The surface this nanobody covers on SLV.32, a protein from Streptomyces, is mostly helical. Leucines, valines, alanines and a loop phenylalanine lie there alongside glutamines, arginines and a glutamate.

The target sequence is: MWLPAPEMRGRLRRAAGFTQAQVAQALGVGRVQVARWETGYADPSGVRRTAYSRLLRELMRQHPEASPTAATT

The starting nanobody is: QVQLVESGGGLVQPGGSLRLSCAASGFNMVLYSMNWVRQPPGKGLEWVSDINSLYESITYVDSVEGRFTIIRDNDKKMVYLQMTSLKTEDTAVYYCAKDQGGGGRDNLEHEGQGTQVTVSS

In silico complex, binder last:
């Protein structure tokens, strides 16, 4: 499953008003793991990657303003 | 604030069908499992079903599996429970509930008055 760039992941989360802890709880990981995903130190794999991709794709739908590409003329 | 408003209950005969609705507001549903729970007359709450969109998982209590279907519409902020082959033991007040994330059933949040389902001949 495709994931947006690490810096976009945090931007989408903040646009939605979610904390890293809330995302972590929803995905069954620790908050530090979400922080690592948002800084590019790690990527999720397996079913967790699929679940994270679904979350971020939905957040891109809900918050098109968080994407620099969506903001282009 | 989280609000969950149930509707669609009624009186039906055994073998009948009913579709319950839950209108959600005040939170973003994508992060949470949505649940149906019920309270039979004079008894405590019984968990019925849940649905999680991040992991695409759906589960039911054994007594309703094959008869009930939980449905989730994030765009409309609605959760439904399609009930078929209803039995008298399904008589209860039905509540919609959200978890705190991650599928925990011990910390379900329900704020509505529920909707009465009565299965009687």
């Amino acid at each position: 499953m495709w994931l947006p760039a690490p810096e976009m992941r945090g931007r989408l989360r903040r646009a939605a008003g979610f904390t890293q802890a809330q995302v972590a709880q929803a995905l069954g990981v620790g908050r530090v793991q979400v922080a690592r995903w948002e800084t590019g130190y790690a990527d999720p794999s397996g079913v967790r990657r699929t679940a994270y991709s679904r979350l971020l794709r939905e957040l891109m739908r809900q918050h098109p303003e968080a994407s620099p590409t969506a903001a282009t003329t | 604030q989280v609000q969950l408003v149930e509707s669609g209950g009624g009186l039906v005969q055994p073998g009948g069908s009913l579709r319950l609705s839950c209108a959600a507001s005040g939170f973003n549903m994508v992060l949470y499992s949505m649940n149906w729970v019920r309270q039979p007359p004079g008894k405590g709450l019984e968990w019925v079903s849940d649905i999680n969109s991040l992991y695409e998982s759906i589960t039911y209590v054994d007594s309703v599996e094959g008869r009930f279907t939980i449905i989730r519409d994030n765009d409309k902020k609605m959760v439904y429970l399609q009930m078929t082959s209803l039995k008298t033991e399904d008589t209860a007040v039905y509540y919609c509930a959200k978890d705190q994330g991650g599928g925990g059933r011990d910390n379900l949040e329900h704020e509505g008055q529920g909707t009465q389902v009565t299965v009687s001949s």

Every structure and binding outcome here comes from prediction, and nothing has been measured. Numbering runs sequentially along each chain, not by an antibody scheme. Each variant makes a replacement in the parent, meaning the best design so far.

Suppose we can afford only variants that improve binding. Does L54Y qualify? The binder's Leu54 rests against target Leu55 and makes a backbone hydrogen bond to target Arg54. The variant does not qualify; predicted binding goes down. No reliable bound arrangement emerges, so we can only infer that a rigid aromatic ring fits this spot less well than leucine.

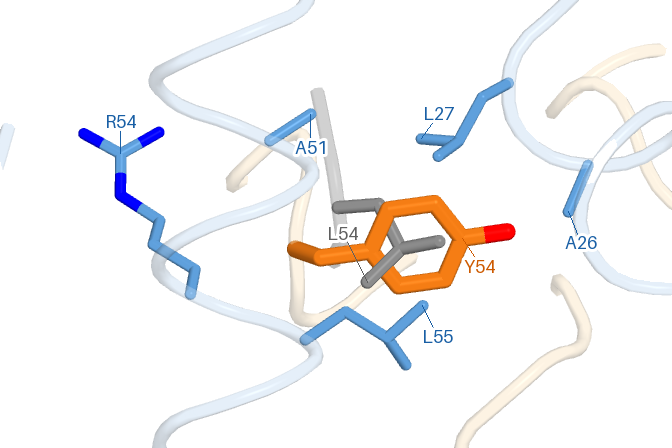
L54Y, with the old side chain gray, the new one orange, and target residues including Ala51, Arg54 and Leu55 blue. Each close-up shows one of several predicted models, with close polar atoms joined by dashes; a bond that most other predictions lack is treated as absent in the text.

How does L31Y compare with the parent in affinity? The binder's Leu31 nestles among target Phe18, Gln22, Val23, Ala26 and Leu55. The variant is predicted to fall far short. Its position on the target is uncertain, but this largely nonpolar pocket probably lacks room for tyrosine.

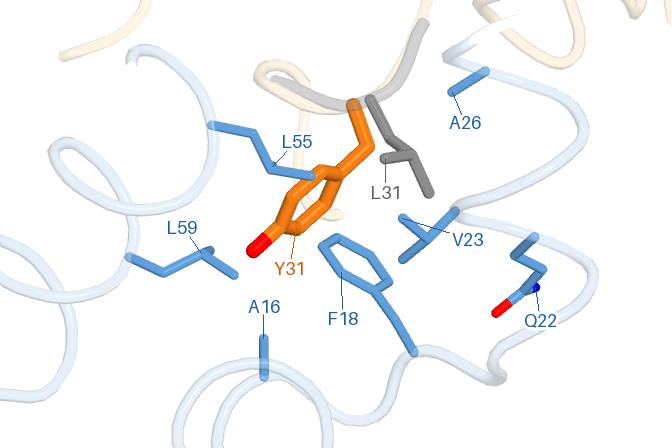
L31Y laid onto the parent's pose, with target residues including Phe18, Val23 and Leu55.

Is the binder improved by Y55N? Its Tyr55 lies against target Leu27, Val47 and Ala51, and hydrogen bonds to the backbone of that leucine. It appears not; modelled binding worsens. The complex is too uncertain to read contacts from. Asparagine can form hydrogen bonds too, but it is short and presumably cannot replace the ring's broad nonpolar face.

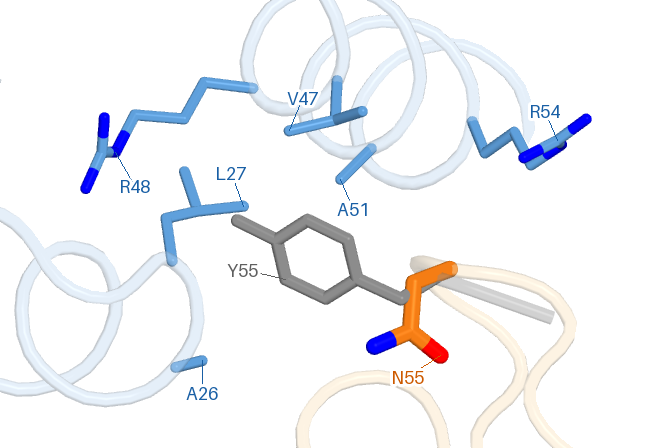
Y55N beside target residues including Leu27, Val47 and Ala51.

True or false: Y55H strengthens binding? This keeps a ring where the binder's tyrosine meets target Leu27, Val47 and Ala51. False; computed binding gets weaker, again without a dependable placement. Histidine is smaller and more polar than tyrosine, which suggests that being aromatic is not enough on this greasy patch.

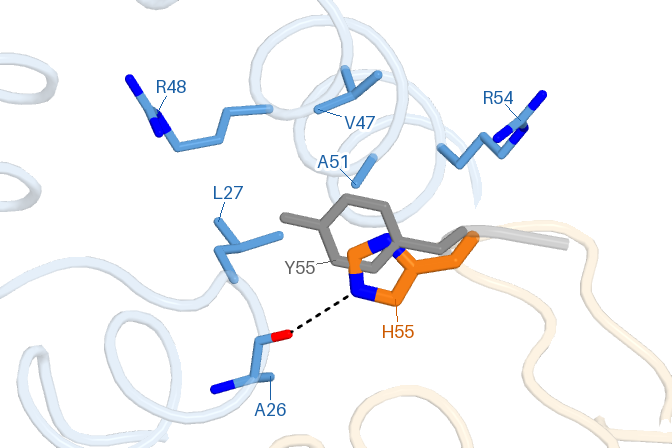
Y55H with nearby target residues, among them Leu27, Val47 and Ala51.

Would you class L31N as enhancing, neutral or detrimental? It replaces the binder leucine enclosed by target Phe18, Gln22, Val23, Ala26 and Leu55. Strongly detrimental, the prediction says, and it offers no trustworthy complex. Asparagine is close to leucine in shape, so the likely trouble is polarity: burying an amide costs water contacts that nonpolar neighbors cannot repay.

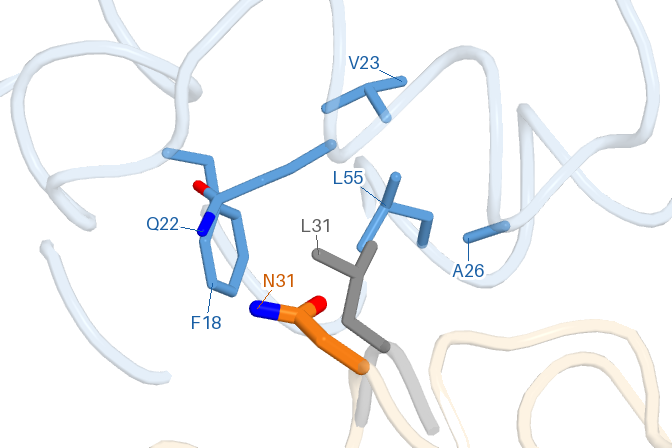
L31N superimposed on the parent's pose, amid target Phe18, Gln22, Val23, Ala26 and Leu55.

If only gains earn a place, does Q100L earn one? The binder's Gln100, in its third antigen-binding loop, makes a backbone hydrogen bond to target Gln25. The variant earns its place; predicted binding goes up, and it becomes the parent. Leu100 leans on target Gln22 and Gln25, although the hydrogen bond is absent from this model. Glutamine has a hydrocarbon stretch beneath its polar tip, and leucine may profit by covering it.

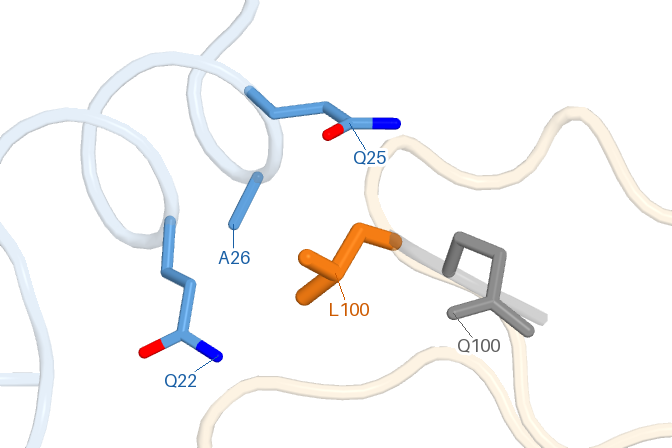
Q100L next to target Gln22, Gln25 and Ala26.

Where does V30I stand against this new parent? The binder's Val30 touches target Phe18, Leu55 and Glu58. The variant outperforms the parent in computed affinity, so V30I is carried forward with Q100L. Ile30 meets the same target residues. It keeps valine's branching near the backbone and adds a carbon, which plausibly fills the available space more snugly.

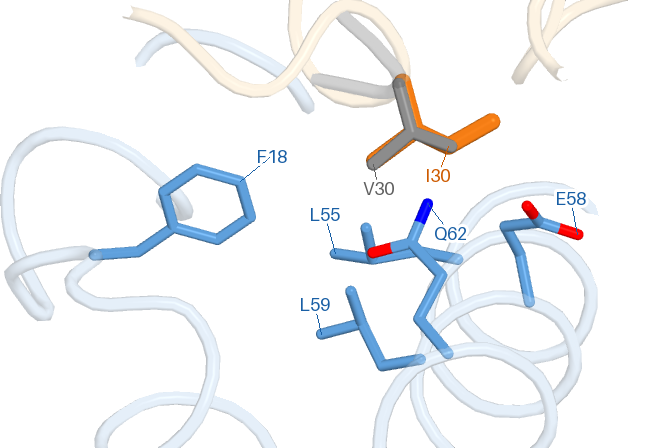
V30I among target residues including Phe18, Leu55 and Glu58.

Does L100Y make this a better binder? In the current parent, the binder's Leu100 contacts target Gln22, Gln25 and Ala26, and the backbone hydrogen bond to Gln25 is present again. Apparently not; predicted binding worsens sharply. Tyr100 touches only target Gln25, without the hydrogen bond, and the binder's Leu31 loses target Gln22 and Val23. The bulky ring may be levering the neighboring part of the interface apart.

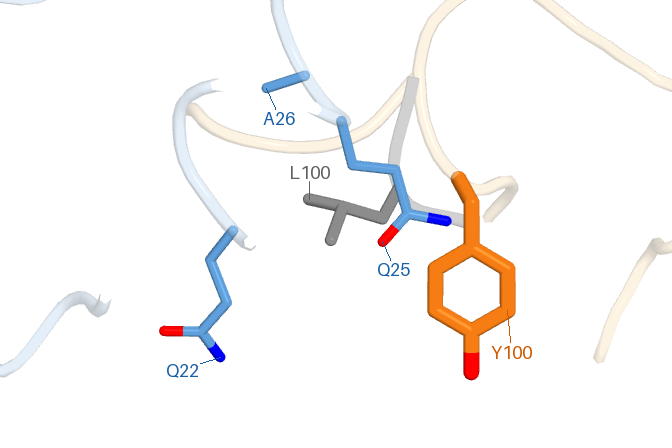
L100Y alongside target Gln22, Gln25 and Ala26.

Is it true that I30P tightens binding? The binder's Ile30 sits against target Phe18, Leu55 and Glu58. It is false; modelled binding gets much weaker, and no convincing docked structure results. Proline restricts the backbone and removes its amide hydrogen, so it may distort the loop that also carries the binder's Leu31.

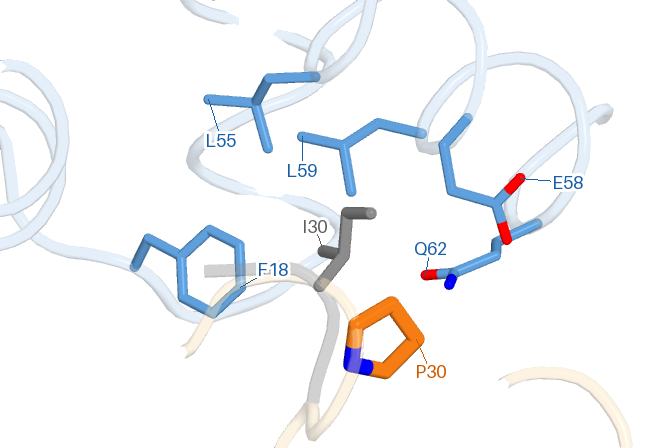
I30P placed on the parent's pose, near target residues including Phe18, Leu55 and Glu58.

Enhancing, neutral or detrimental: which describes S53R? The binder's Ser53 only grazes target Arg54. Detrimental, by the computation. Yet the new arginine forms a salt bridge with target Glu58, so the contacts do not explain the loss. In general, a salt bridge need not repay the cost of stripping water from its charges and pinning down a long side chain.

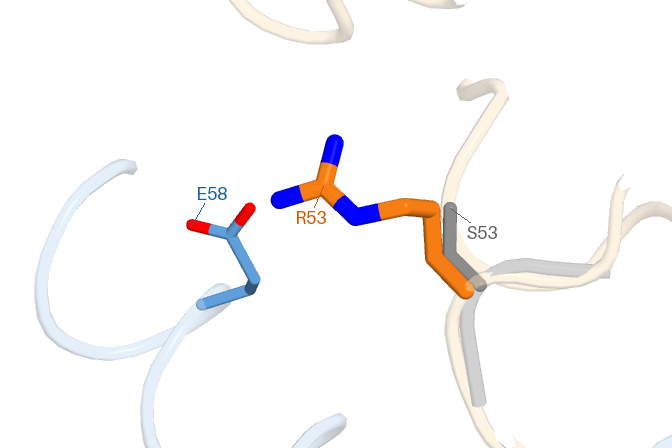
S53R shown with target Glu58.

With a budget for improvements alone, would N28F make the cut? The binder's Asn28 touches target Phe18 and hydrogen bonds to target Gln62. The variant would not; expected binding drops steeply. Phe28 reaches target Ala16, Phe18 and Gln62, but the hydrogen bond is gone. The binder's Ile30 also loses target Phe18, and its Leu31 loses target Gln22 and Val23. The ring seems to make its own contacts at its neighbors' expense.

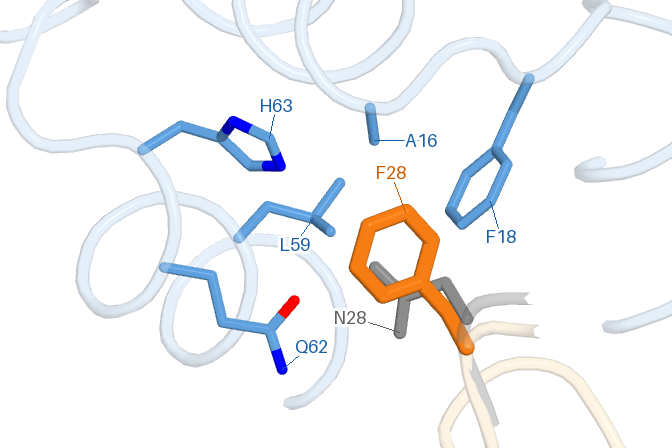
N28F with target residues including Ala16, Phe18 and Gln62.

How does L100F measure up to the parent? Here a ring replaces the binder leucine that covers target Gln22, Gln25 and Ala26. The variant falls far short in predicted affinity. Phe100 keeps target Gln22, Gln25 and the backbone hydrogen bond but gives up Ala26, while the binder's Leu31 parts from target Val23. Since phenylalanine and tyrosine both fare badly, ring bulk is a likelier culprit than tyrosine's hydroxyl.

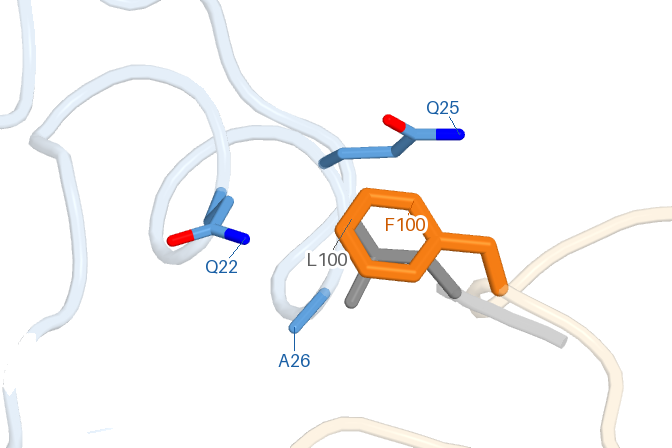
L100F beside target Gln22, Gln25 and Ala26.

Is L54K an improvement? The binder's Leu54 lies on target Leu55, with a backbone hydrogen bond to target Arg54. It seems not; computed binding is far worse, and the nanobody cannot be placed with any assurance. Lysine would bring a positive charge close to both a nonpolar leucine and an arginine of the same charge, and either neighbor could make it unwelcome.

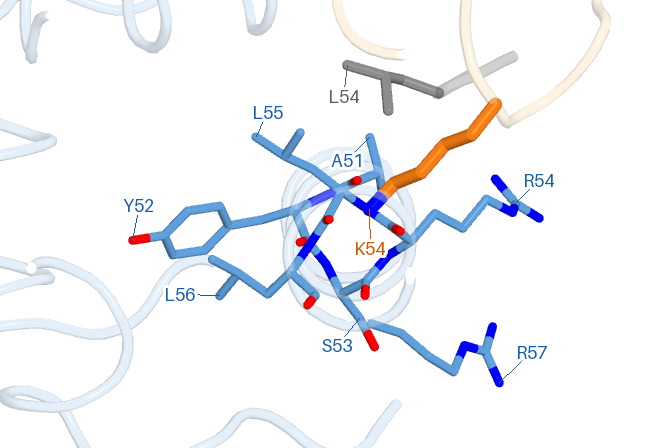
L54K overlaid on the parent's pose, with target residues including Ala51, Arg54 and Leu55.

True or false: L31V strengthens the hold on the target? Recall that the binder's Leu31 reaches target Phe18, Gln22, Val23, Ala26 and Leu55. False; predicted binding becomes much weaker. Val31 retains only target Phe18 and Ala26. Valine is nonpolar but shorter, and it probably leaves part of the pocket empty.

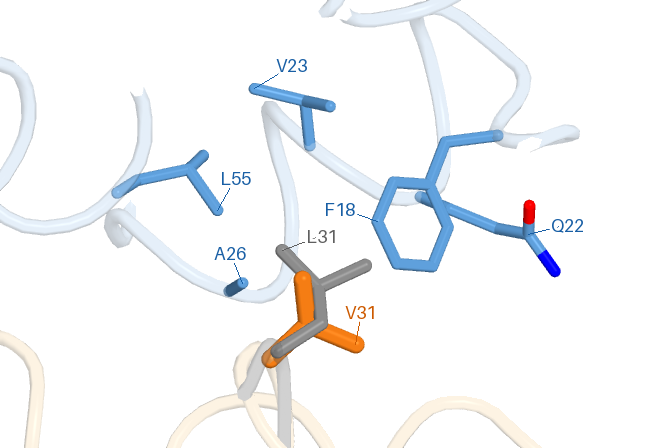
L31V amid target Phe18, Gln22, Val23, Ala26 and Leu55.

How would you classify S53E: enhancing, neutral or detrimental? This puts a negative charge where the binder's serine brushes target Arg54. Strongly detrimental to modelled affinity. Glu53 still makes only glancing contact with that arginine and forms no salt bridge, so the contacts leave the large loss unexplained. With both charges faring worse than serine, the position may simply suit a small, neutral side chain.

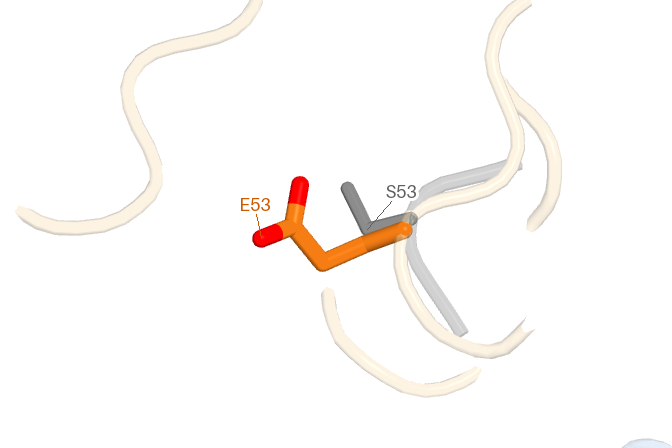
S53E, with no target residue close enough to be drawn.

If we pay only for better binders, does I30R qualify? The binder's Ile30 meets target Phe18, Leu55 and Glu58. The variant does not qualify; expected binding goes down a long way, and no credible complex emerges. Arginine could in principle pair with the target's glutamate, but losing a compact nonpolar contact with the phenylalanine and leucine probably matters more.

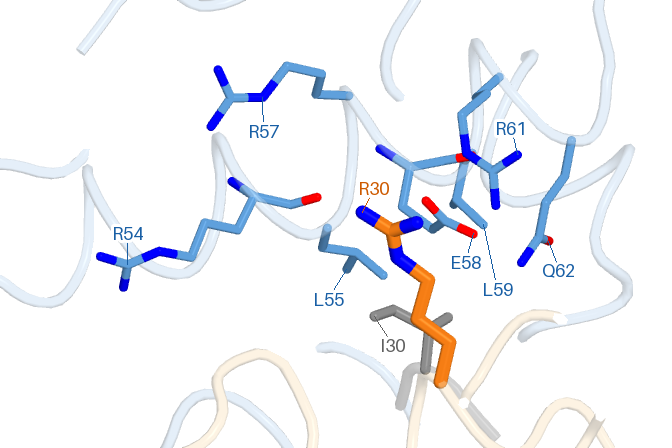
I30R set onto the parent's pose, near target residues including Leu55, Glu58 and Arg61.

How does the affinity of L54M compare with the parent's? Methionine replaces the binder leucine that touches target Leu55 and makes a backbone hydrogen bond to target Arg54. The variant is computed to fall far short. Met54 keeps both interactions and also reaches target Ala26 and Ala51, but the binder's Tyr55 no longer lies against target Leu27 and Val47. The longer side chain may be nudging the adjacent ring off its patch.

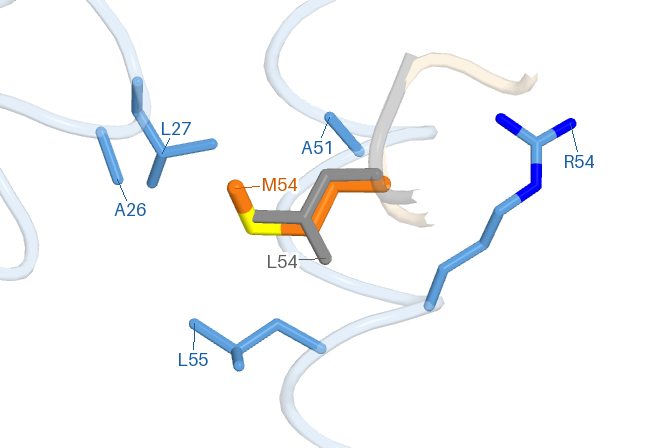
L54M with target Ala26, Leu27, Ala51, Arg54 and Leu55.

Is this binder improved by Y55F? The replacement removes the hydroxyl from the binder's Tyr55, which covers target Leu27, Val47 and Ala51 and hydrogen bonds to the backbone of that leucine. It appears so; predicted binding improves, and Y55F joins V30I and Q100L in the parent. Phe55 rests on target Leu27 and Ala51, without the hydrogen bond or the contact with Val47, so the contacts alone do not account for the gain. Perhaps the hydroxyl costs more to pull out of water than its bond returns, which would fit the losses with polar asparagine and histidine.

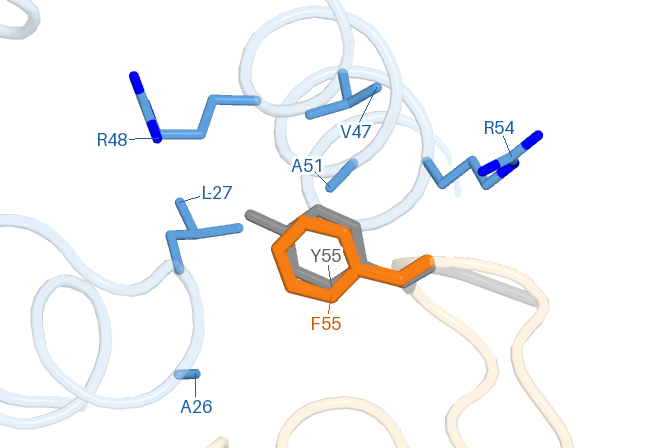
Y55F next to target residues including Leu27, Val47 and Ala51.

Is it true or false that L31M strengthens binding? The binder's Leu31 occupies the pocket formed by target Phe18, Gln22, Val23, Ala26 and Leu55. False; modelled binding gets weaker. Met31 touches the same target residues, but the binder's Ile30 loses target Phe18. Methionine does less harm than tyrosine, asparagine or valine did to their parents, plausibly because it is nonpolar and close to leucine in size, though its unbranched chain seems a poorer fit than leucine's.

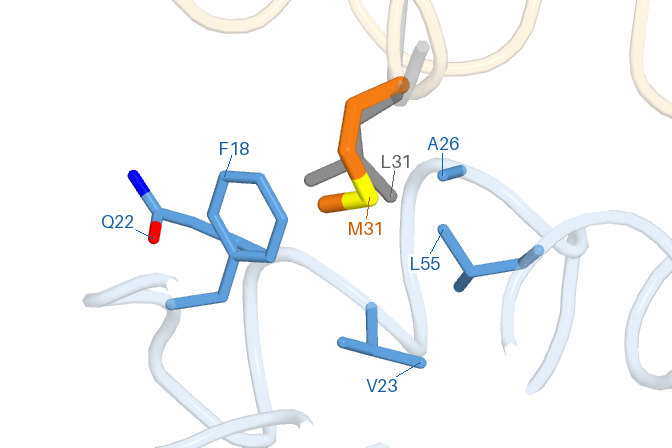
L31M among target Phe18, Gln22, Val23, Ala26 and Leu55.

The best design overall is therefore V30I+Y55F+Q100L. It is predicted to bind far better than the starting nanobody, and its interface is modelled with confidence.

Its sequence is: QVQLVESGGGLVQPGGSLRLSCAASGFNMILYSMNWVRQPPGKGLEWVSDINSLFESITYVDSVEGRFTIIRDNDKKMVYLQMTSLKTEDTAVYYCAKDLGGGGRDNLEHEGQGTQVTVSS

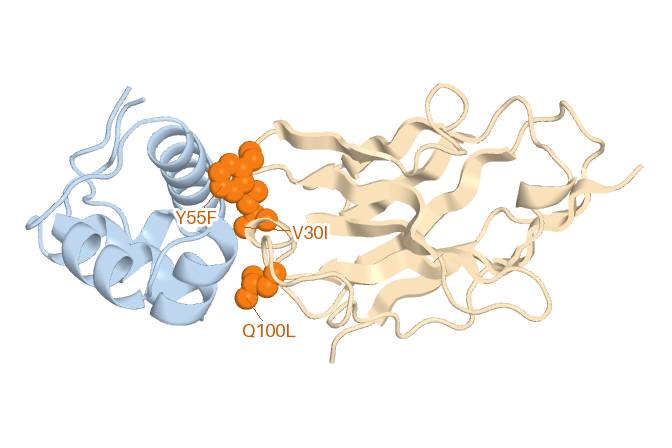
The whole final complex, with the target pale blue, the binder pale orange, and the side chains of V30I+Y55F+Q100L as orange spheres.

What, then, does this target want from a binder? The predictions favor nonpolar side chains closely matched in size to their sites. At binder position 31 they favor leucine, which fills the pocket around target Phe18, Val23 and Leu55 and beats every alternative tried. Beside it, position 30 does best with isoleucine and poorly with proline or arginine. Position 54 favors leucine over tyrosine, lysine or methionine. Position 55 favors a plain phenylalanine ring on target Leu27 and Ala51, whereas position 100 favors leucine across target Gln22, Gln25 and Ala26 and fares badly with either ring tried.

Around these residues, the best model keeps a hydrogen bond from binder Asn28 to target Gln62, and salt bridges from binder Glu56 to target Arg54 and from binder Asp75 to target Arg61. Neither acidic residue is varied, so their worth is untested, and Asp75 also lies near the like charge of target Glu58. The predictions argue against adding charge at binder positions 30, 53 and 54, and against aromatic bulk at 28, 31, 54 and 100. They also disfavor replacements that gain contacts of their own while loosening those of the binder's residues 30, 31 or 55.